Client: What surface does my nanobody cover on its target, an anti-sigma factor antagonist from Terasakiella?

The target sequence: MDISVREQGDECIVYISGKISFLDHDLFKEMIENMASSKAKTCILDLFDCTQLDSAGLGFFMHAHESFKQHEIELHVRNAHDHVERLLNIARFKDFMSINQLPAEEHLKHF

The starting nanobody: QVQLVESGGGLVQAGGSLRLSCAASGRPVGDYDVGWFRQAPGKERDIVAAIERGEDIGYYADSVKGRFTISRDNAKNTVYLQMNSLKPEDTAVYYCNAKRQDARSGILDDSWGQGTQVTVSS

This is the structural model for those sequences.
């Protein structure tokens, strides 16, 4: 997994590429901890370049959800597609986080 | 980096229509979050519409909602802004912007066109 962050105002966009697997635990945890200690009010995970997600990766998303909720950071996932989108749907992740459903006003803010 | 060229601006009477084009080259425009901005004389540049990578749905500022439509044609590598029911307050230079950040390198491609003038006479 490759990852980078862009900050704009109180919003952070996290760009993820490649495969999210158990090997990425420390990198994903570090991203969560850095976000929790930041001034961000919104975190957007951009999965456009993310091709694969396994069961460990689902756990990372749950950890992000819990940590960001505790720190009052809104979590949104955008551009989940193909295999990744299907896994998130089967696991019913839409029940506790925004997936491909960013509010209309947020779509203009990161320009 | 992507290169952007706007076209389709001009002089039009109030109530008229124009279609702006943002022709991209160097990379597929579908890899980018694309926005149309406008800047009137003495004012700040404001976003009016956006179409994000991975989506076919446009988003709009309140001032243009219901009148403007953004769309993307990947085969022509072009993003359009259809502007209907034009008002004198729509008079501005219109700019196309494309943004993409590489997850590995962290490099942001933040590309702008040269702009195209739209003038709406009363």
């Amino acid at each position: 997994m490759d990852i980078s962050v862009r900050e704009q105002g109180d919003e952070c966009i996290v760009y993820i590429s490649g495969k999210i697997s158990f090997l990425d635990h420390d990198l994903f945890k570090e991203m969560i901890e850095n976000m929790a200690s930041s001034k961000a009010k919104t975190c957007i995970l951009d999965l456009f370049d993310c091709t694969q997600l396994d069961s460990a990766g689902l756990g990372f998303f749950m950890h992000a959800h819990e940590s960001f909720k505790q720190h009052e950071i809104e979590l949104h996932v955008r551009n989940a597609h193909d295999h990744v989108e299907r896994l998130l749907n089967i696991a019913r992740f839409k029940d506790f986080m925004s997936i491909n459903q960013l509010p209309a006003e947020e779509h203009l803010k990161h320009f | 980096q992507v290169q952007l060229v706007e076209s389709g601006g001009g002089l039009v009477q109030a109530g008229g229509s124009l279609r702006l084009s943002c022709a991209a080259s160097g990379r597929p425009v579908g890899d980018y979050d694309v926005g149309w901005f406008r800047q009137a004389p003495g004012k700040e540049r404001d976003i009016v519409a956006a179409i994000e990578r991975g989506e076919d749905i446009g988003y709009y500022a309140d001032s243009v909602k219901g009148r403007f439509t953004i769309s993307r044609d990947n085969a022509k590598n072009t993003v359009y802004l259809q502007m209907n029911s034009l008002k004198p307050e729509d008079t501005a230079v219109y700019y196309c912007n494309a943004k993409r950040q590489d997850a590995r390198s962290g490099i942001l491609d933040d590309s702008w066109g040269q702009g195209t003038q739209v003038t709406v006479s009363s």

Consultant: It covers the target's N-terminal strands, a charged patch formed by Asp46, Asp49 and Arg78 with Phe48 alongside, and the C-terminal helix and tail, from Ala104 to Phe111. CDR3 lies along the strands, CDR1 and CDR2 meet the charged patch, and CDR2 shares the C-terminal end with framework residues. Numbering runs sequentially along each chain, not by an antibody scheme. All the structures and binding effects I describe are computed, not measured.

Client: With the starting design as the current lead, how does the mutant E52S/R53V fare?

Consultant: It ranks far worse. In the lead's CDR2, Glu52 forms a salt bridge with target Arg78 and hydrogen-bonds to His107 and His110, while Arg53 pairs with target Asp46 and Asp49. Serine and valine are short and uncharged, and the mutant has no reliably predicted binding position. Losing the charge pairing is a likely cause, but I cannot divide the blame between the replacements.

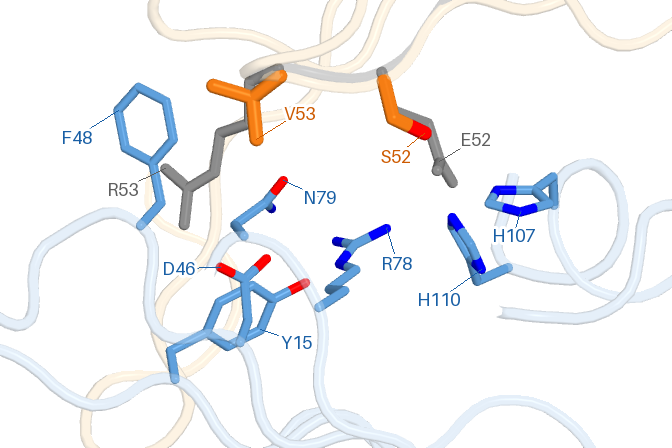
E52S/R53V laid onto the earlier design's pose near target Asp46, Arg78 and His107, with old side chains gray, new ones orange and target residues blue. Only one of the repeated predictions is pictured each time, with dashes for its possible hydrogen bonds; some don't hold up in repeat predictions, and the text doesn't count them.

Client: What about E52Y?

Consultant: That is expected to be a much weaker binder. Tyrosine lies against target Arg78, His107 and Phe111 and hydrogen-bonds to the His107 backbone, but the salt bridge and the bond to His110 disappear. Some CDR3 contacts go too. Ring packing seems a poor substitute for a negative charge here.

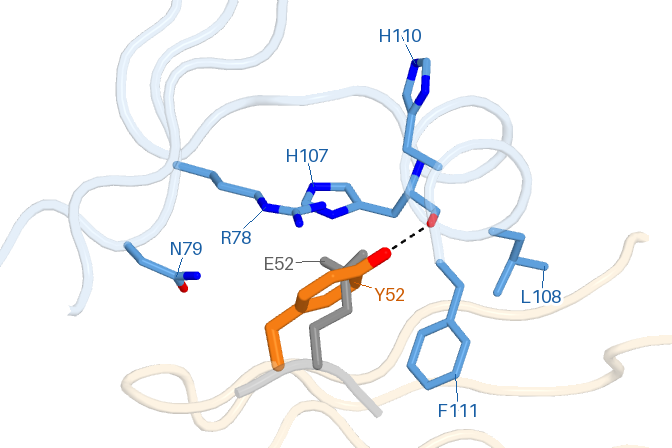
E52Y with target Arg78, His107, His110 and Phe111.

Client: And G54S?

Consultant: It is predicted to be severely damaging. Gly54 in CDR2 only grazes target Phe48 and Asn79, and the serine mutant yields no dependable complex. Such faint contacts don't explain the loss. Perhaps the loop needs a backbone shape that glycine adopts easily, or lacks room for a side chain.

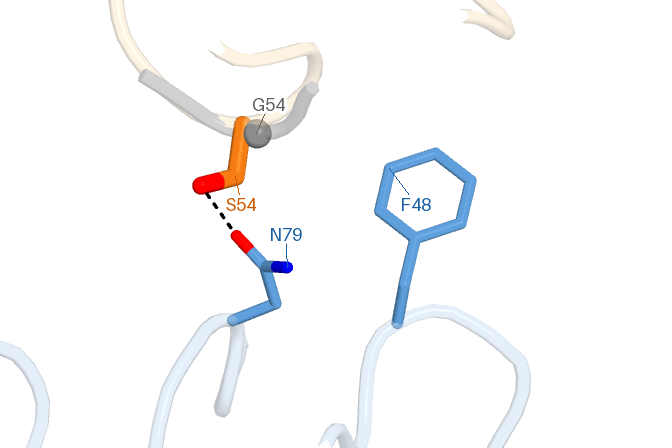
G54S beside target Phe48 and Asn79.

Client: How does P28T/E52M compare?

Consultant: The pair is predicted to weaken binding greatly. CDR1 position 28 has no lasting contact with the target as either residue. Met52 rests on target His107 and Phe111 but lacks glutamate's salt bridge and hydrogen bonds, and the binder's Arg53 loses its backbone bond to target Asn79. Given E52Y, I suspect the methionine, though it is not isolated here.

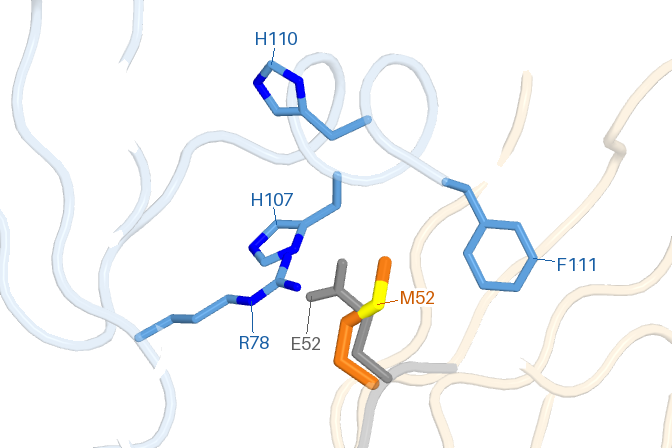
E52M with target Arg78, His107, His110 and Phe111.

Client: What happens with Y59L?

Consultant: It ranks far below the lead. Tyr59 in CDR2 lies across target Ala104, His107 and Leu108 on the helix and hydrogen-bonds to His107. With leucine, the model finds no convincing placement. Leucine is hydrophobic but has neither the flat ring nor the hydroxyl, and either could matter.

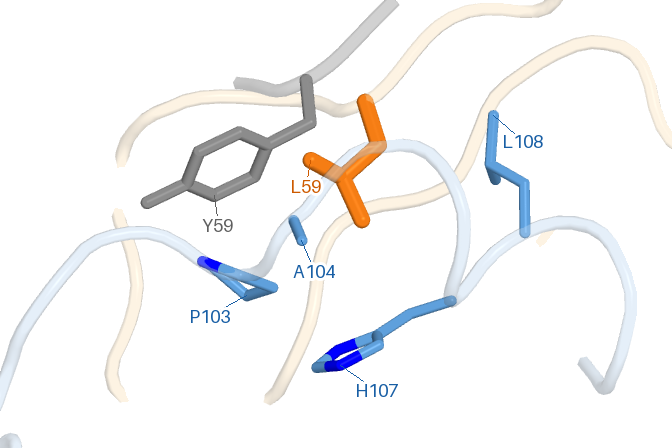
Y59L facing target Ala104, His107 and Leu108.

Client: What does G30H do?

Consultant: It is predicted to be advantageous, and becomes the current lead. This CDR1 position just brushes target Phe48 both before and after. Elsewhere, the binder's Ala103 gains a backbone hydrogen bond with target Ile3, while its Arg53 comes near the like-charged target Arg78. The histidine's own contacts don't account for the gain, so the effect may be indirect.

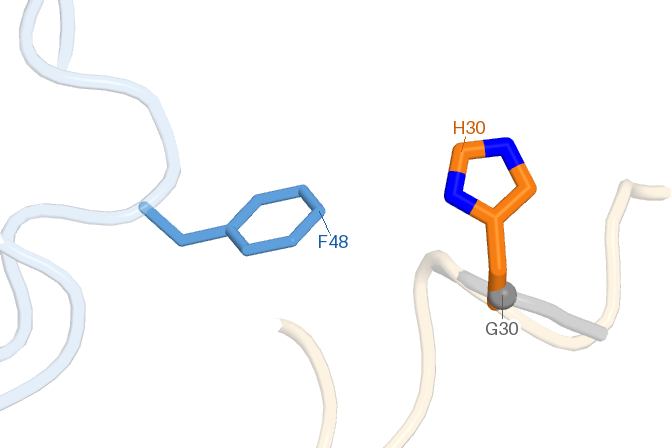
G30H next to target Phe48.

Client: How about Q101L on that background?

Consultant: This mutant ranks worse. Gln101 in CDR3 hydrogen-bonds to target Ser4 and the Val5 backbone, and leans on Tyr15. Leucine fits against Ser4, Arg6 and Tyr15, but its side chain cannot make those bonds, and the new backbone link to Ile3 goes as well. The target's strand appears to prefer a polar partner.

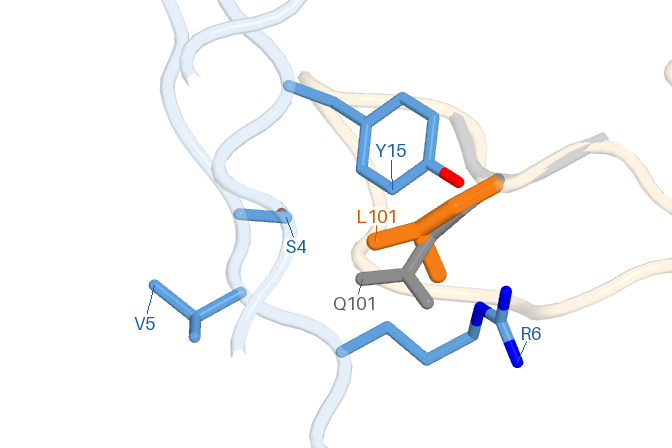
Q101L with target Ser4, Val5, Arg6 and Tyr15.

Client: Where does R53H land?

Consultant: It is expected to be a far weaker binder. Arg53 reaches target Asp46 and Asp49, packs against Phe48 and makes a backbone hydrogen bond to Asn79. The histidine mutant has no trustworthy pose. Being shorter and mostly neutral, histidine probably cannot satisfy the acidic patch.

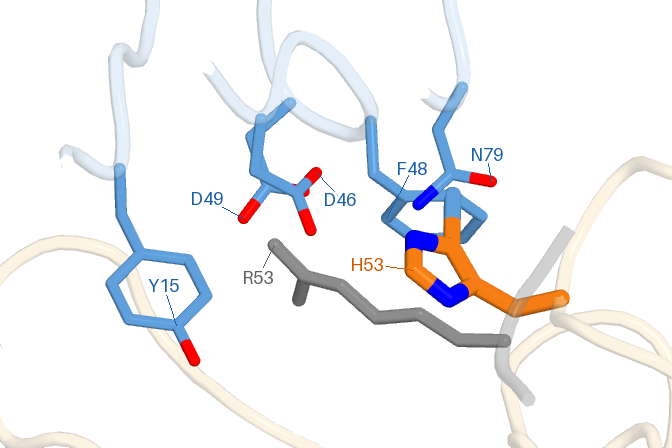
R53H near target Asp46, Phe48, Asp49 and Asn79.

Client: And D33P?

Consultant: The prediction is that it weakens binding sharply. Asp33 in CDR1 joins Glu52 in pairing with target Arg78, and also touches Phe111. With proline, the model cannot settle on a complex. Proline removes the charge and constrains the backbone, and either change could be responsible.

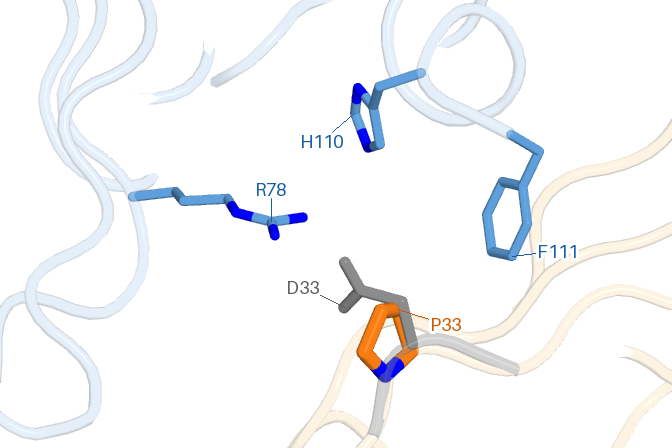
D33P laid onto the earlier design's pose, with target Arg78, His110 and Phe111.

Client: What comes of D31E?

Consultant: It is expected to be a stronger binder, so it takes over as the current lead, with His30 retained. Asp31 in CDR1 hardly reaches target Phe48, whereas glutamate packs against it. The charge is the same, so the extra methylene probably supplies the reach needed to meet the ring.

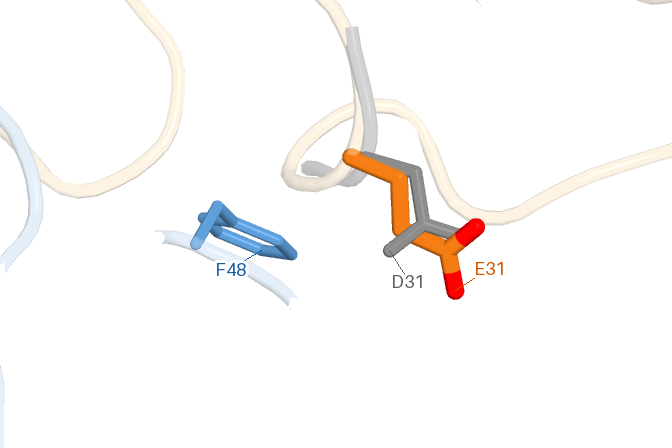
D31E beside target Phe48.

Client: How does D102S/S105T do?

Consultant: It ranks better, and both CDR3 replacements are carried forward in the current lead. Ser102 keeps the backbone hydrogen bond that aspartate makes to target Ser4, and position 105 has no persistent target contact either way. The binder's Arg100 even loses its salt bridge with target Asp49. The contacts leave the improvement unexplained, and neither replacement can be credited separately.

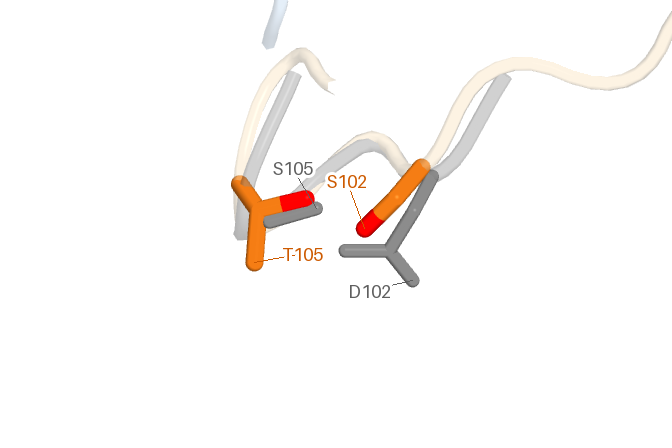
D102S/S105T, with no target residue close enough to be drawn.

Client: What about Y59S/G106S?

Consultant: That combination is predicted to be very damaging. Ser59 still touches the target helix but loses tyrosine's hydrogen bond to His107. CDR3 position 106 only skims target Ser4 before and after, yet the binder's Gln101 lets go of target Val5 and Arg6. Losing the tyrosine is a plausible cause, though removing a loop glycine may contribute.

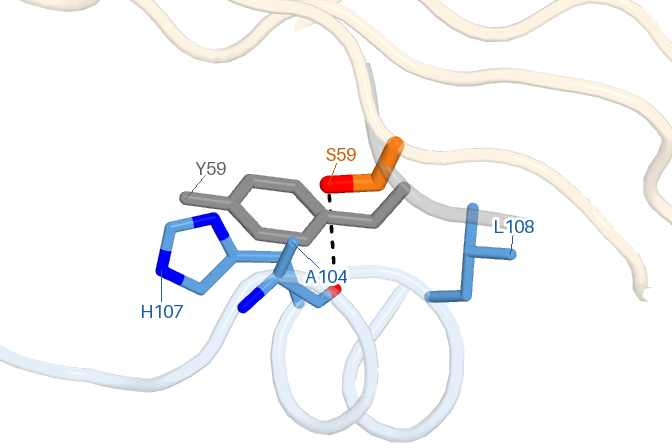
Y59S facing target Ala104, His107 and Leu108.

Client: What is the result for R53Q?

Consultant: It ranks much worse, with no credible bound arrangement. Glutamine is fairly long and can donate hydrogen bonds, but it cannot reproduce arginine's salt bridges with target Asp46 and Asp49. Together with the histidine mutant, this suggests that polarity is not enough without arginine's charge or reach.

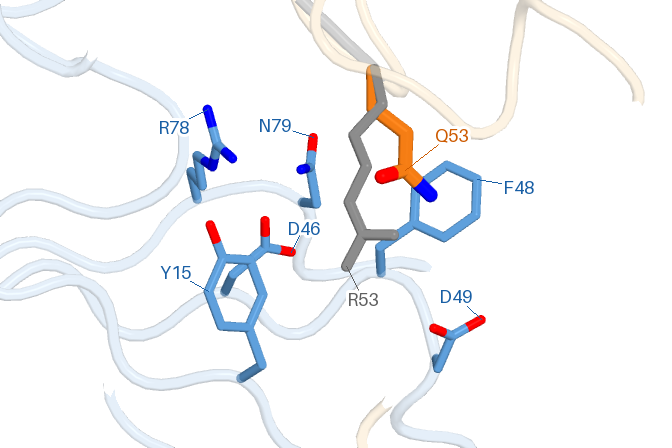
R53Q laid onto the earlier design's pose, with target Asp46, Phe48, Asp49 and Arg78.

Client: And D33N/Y59A?

Consultant: Binding is predicted to weaken considerably. Asn33 stays against target Phe111 but gives up the salt bridge with Arg78. Ala59 touches target Ala104 and Leu108 but no longer His107, which also loses its hydrogen bond from the binder's Glu52. Fresh contacts from binder Glu55 and Arg100 apparently do not compensate. Either replacement could be at fault, or both.

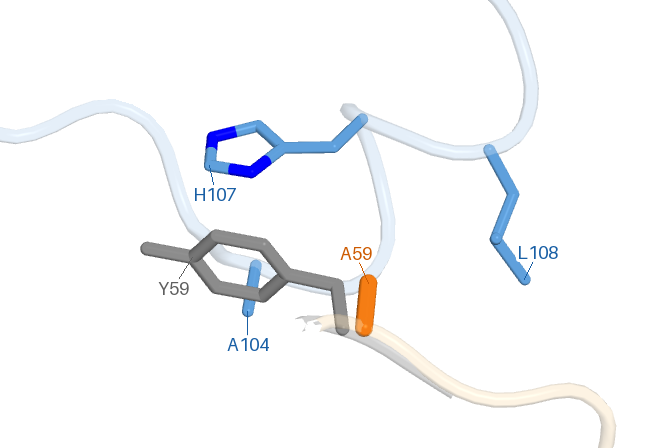
Y59A with target Ala104, His107 and Leu108.

Client: How does V34R/Y59H fare?

Consultant: It is expected to bind far more weakly, and its position on the target is uncertain. Val34 in CDR1 makes only glancing contact with target Phe111, and probably points into the nanobody's core, where arginine would fit badly. His59 keeps a ring but may not reach target His107 as tyrosine does. I cannot separate these effects.

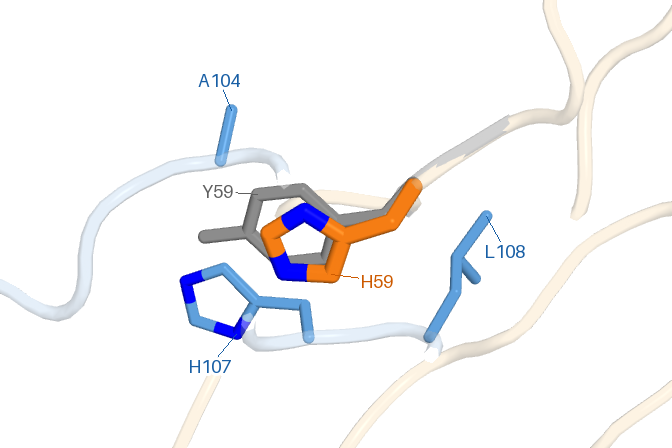
Y59H laid onto the earlier design's pose, with target Ala104, His107 and Leu108.

Client: What does Q101I do?

Consultant: It ranks far worse than the lead. Isoleucine keeps only the packing on target Tyr15, giving up glutamine's hydrogen bonds to Ser4 and Val5 and its contact with Arg6. The binder's Leu108 also leaves target Arg6. As with Q101L, the missing amide is the likely problem, and branching near the backbone may make the fit poorer still.

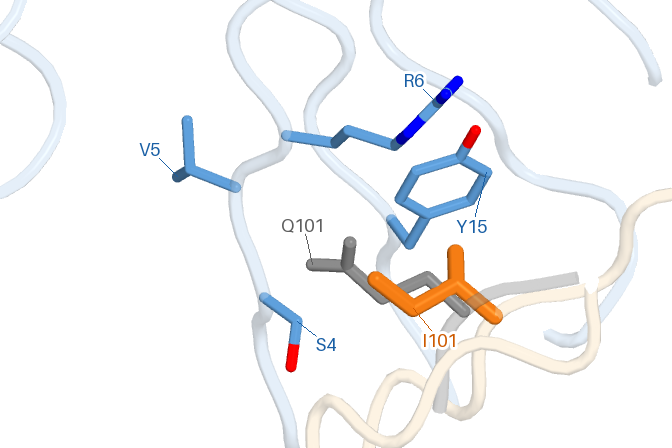
Q101I with target Ser4, Val5, Arg6 and Tyr15.

Client: Which design is best overall?

Consultant: The one carrying G30H/D31E/D102S/S105T. It ranks far better than the starting nanobody, and its interface is predicted with confidence.

Its sequence is: QVQLVESGGGLVQAGGSLRLSCAASGRPVHEYDVGWFRQAPGKERDIVAAIERGEDIGYYADSVKGRFTISRDNAKNTVYLQMNSLKPEDTAVYYCNAKRQSARTGILDDSWGQGTQVTVSS

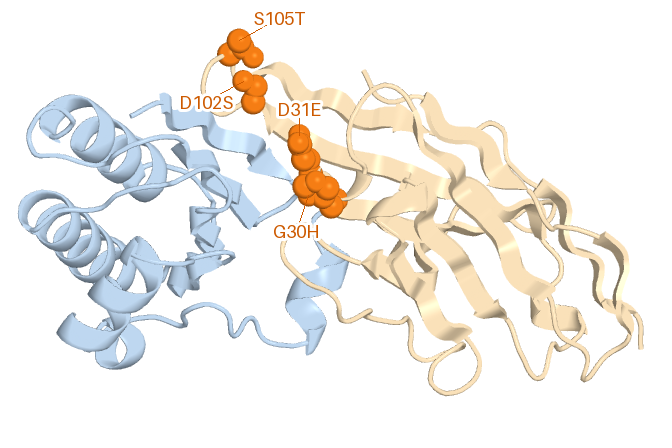
The whole final complex, with the target pale blue, the binder pale orange and the side chains that differ from the start as orange spheres.

Client: So what does this target want from a binder?

Consultant: The predictions favor matching its charged patch, with acidic side chains at binder positions 33 and 52 for target Arg78, and arginine at 53 for target Asp46 and Asp49. They favor glycine at 54, tyrosine at 59 against the helix, and glutamine at 101 to hydrogen-bond with the N-terminal strand, which the backbone of 102 and 103 also engages. Binder Phe37, Ile47, Ala50 and Lys99 surround target Phe111 in the model, although none of them is varied here.

The predicted gains come at the margins, from histidine at 30, glutamate at 31, and serine at 102 together with threonine at 105. The predictions argue against neutralizing the central charges, shrinking Tyr59, or trading the hydrogen bonds at 52 and 101 for hydrophobic packing.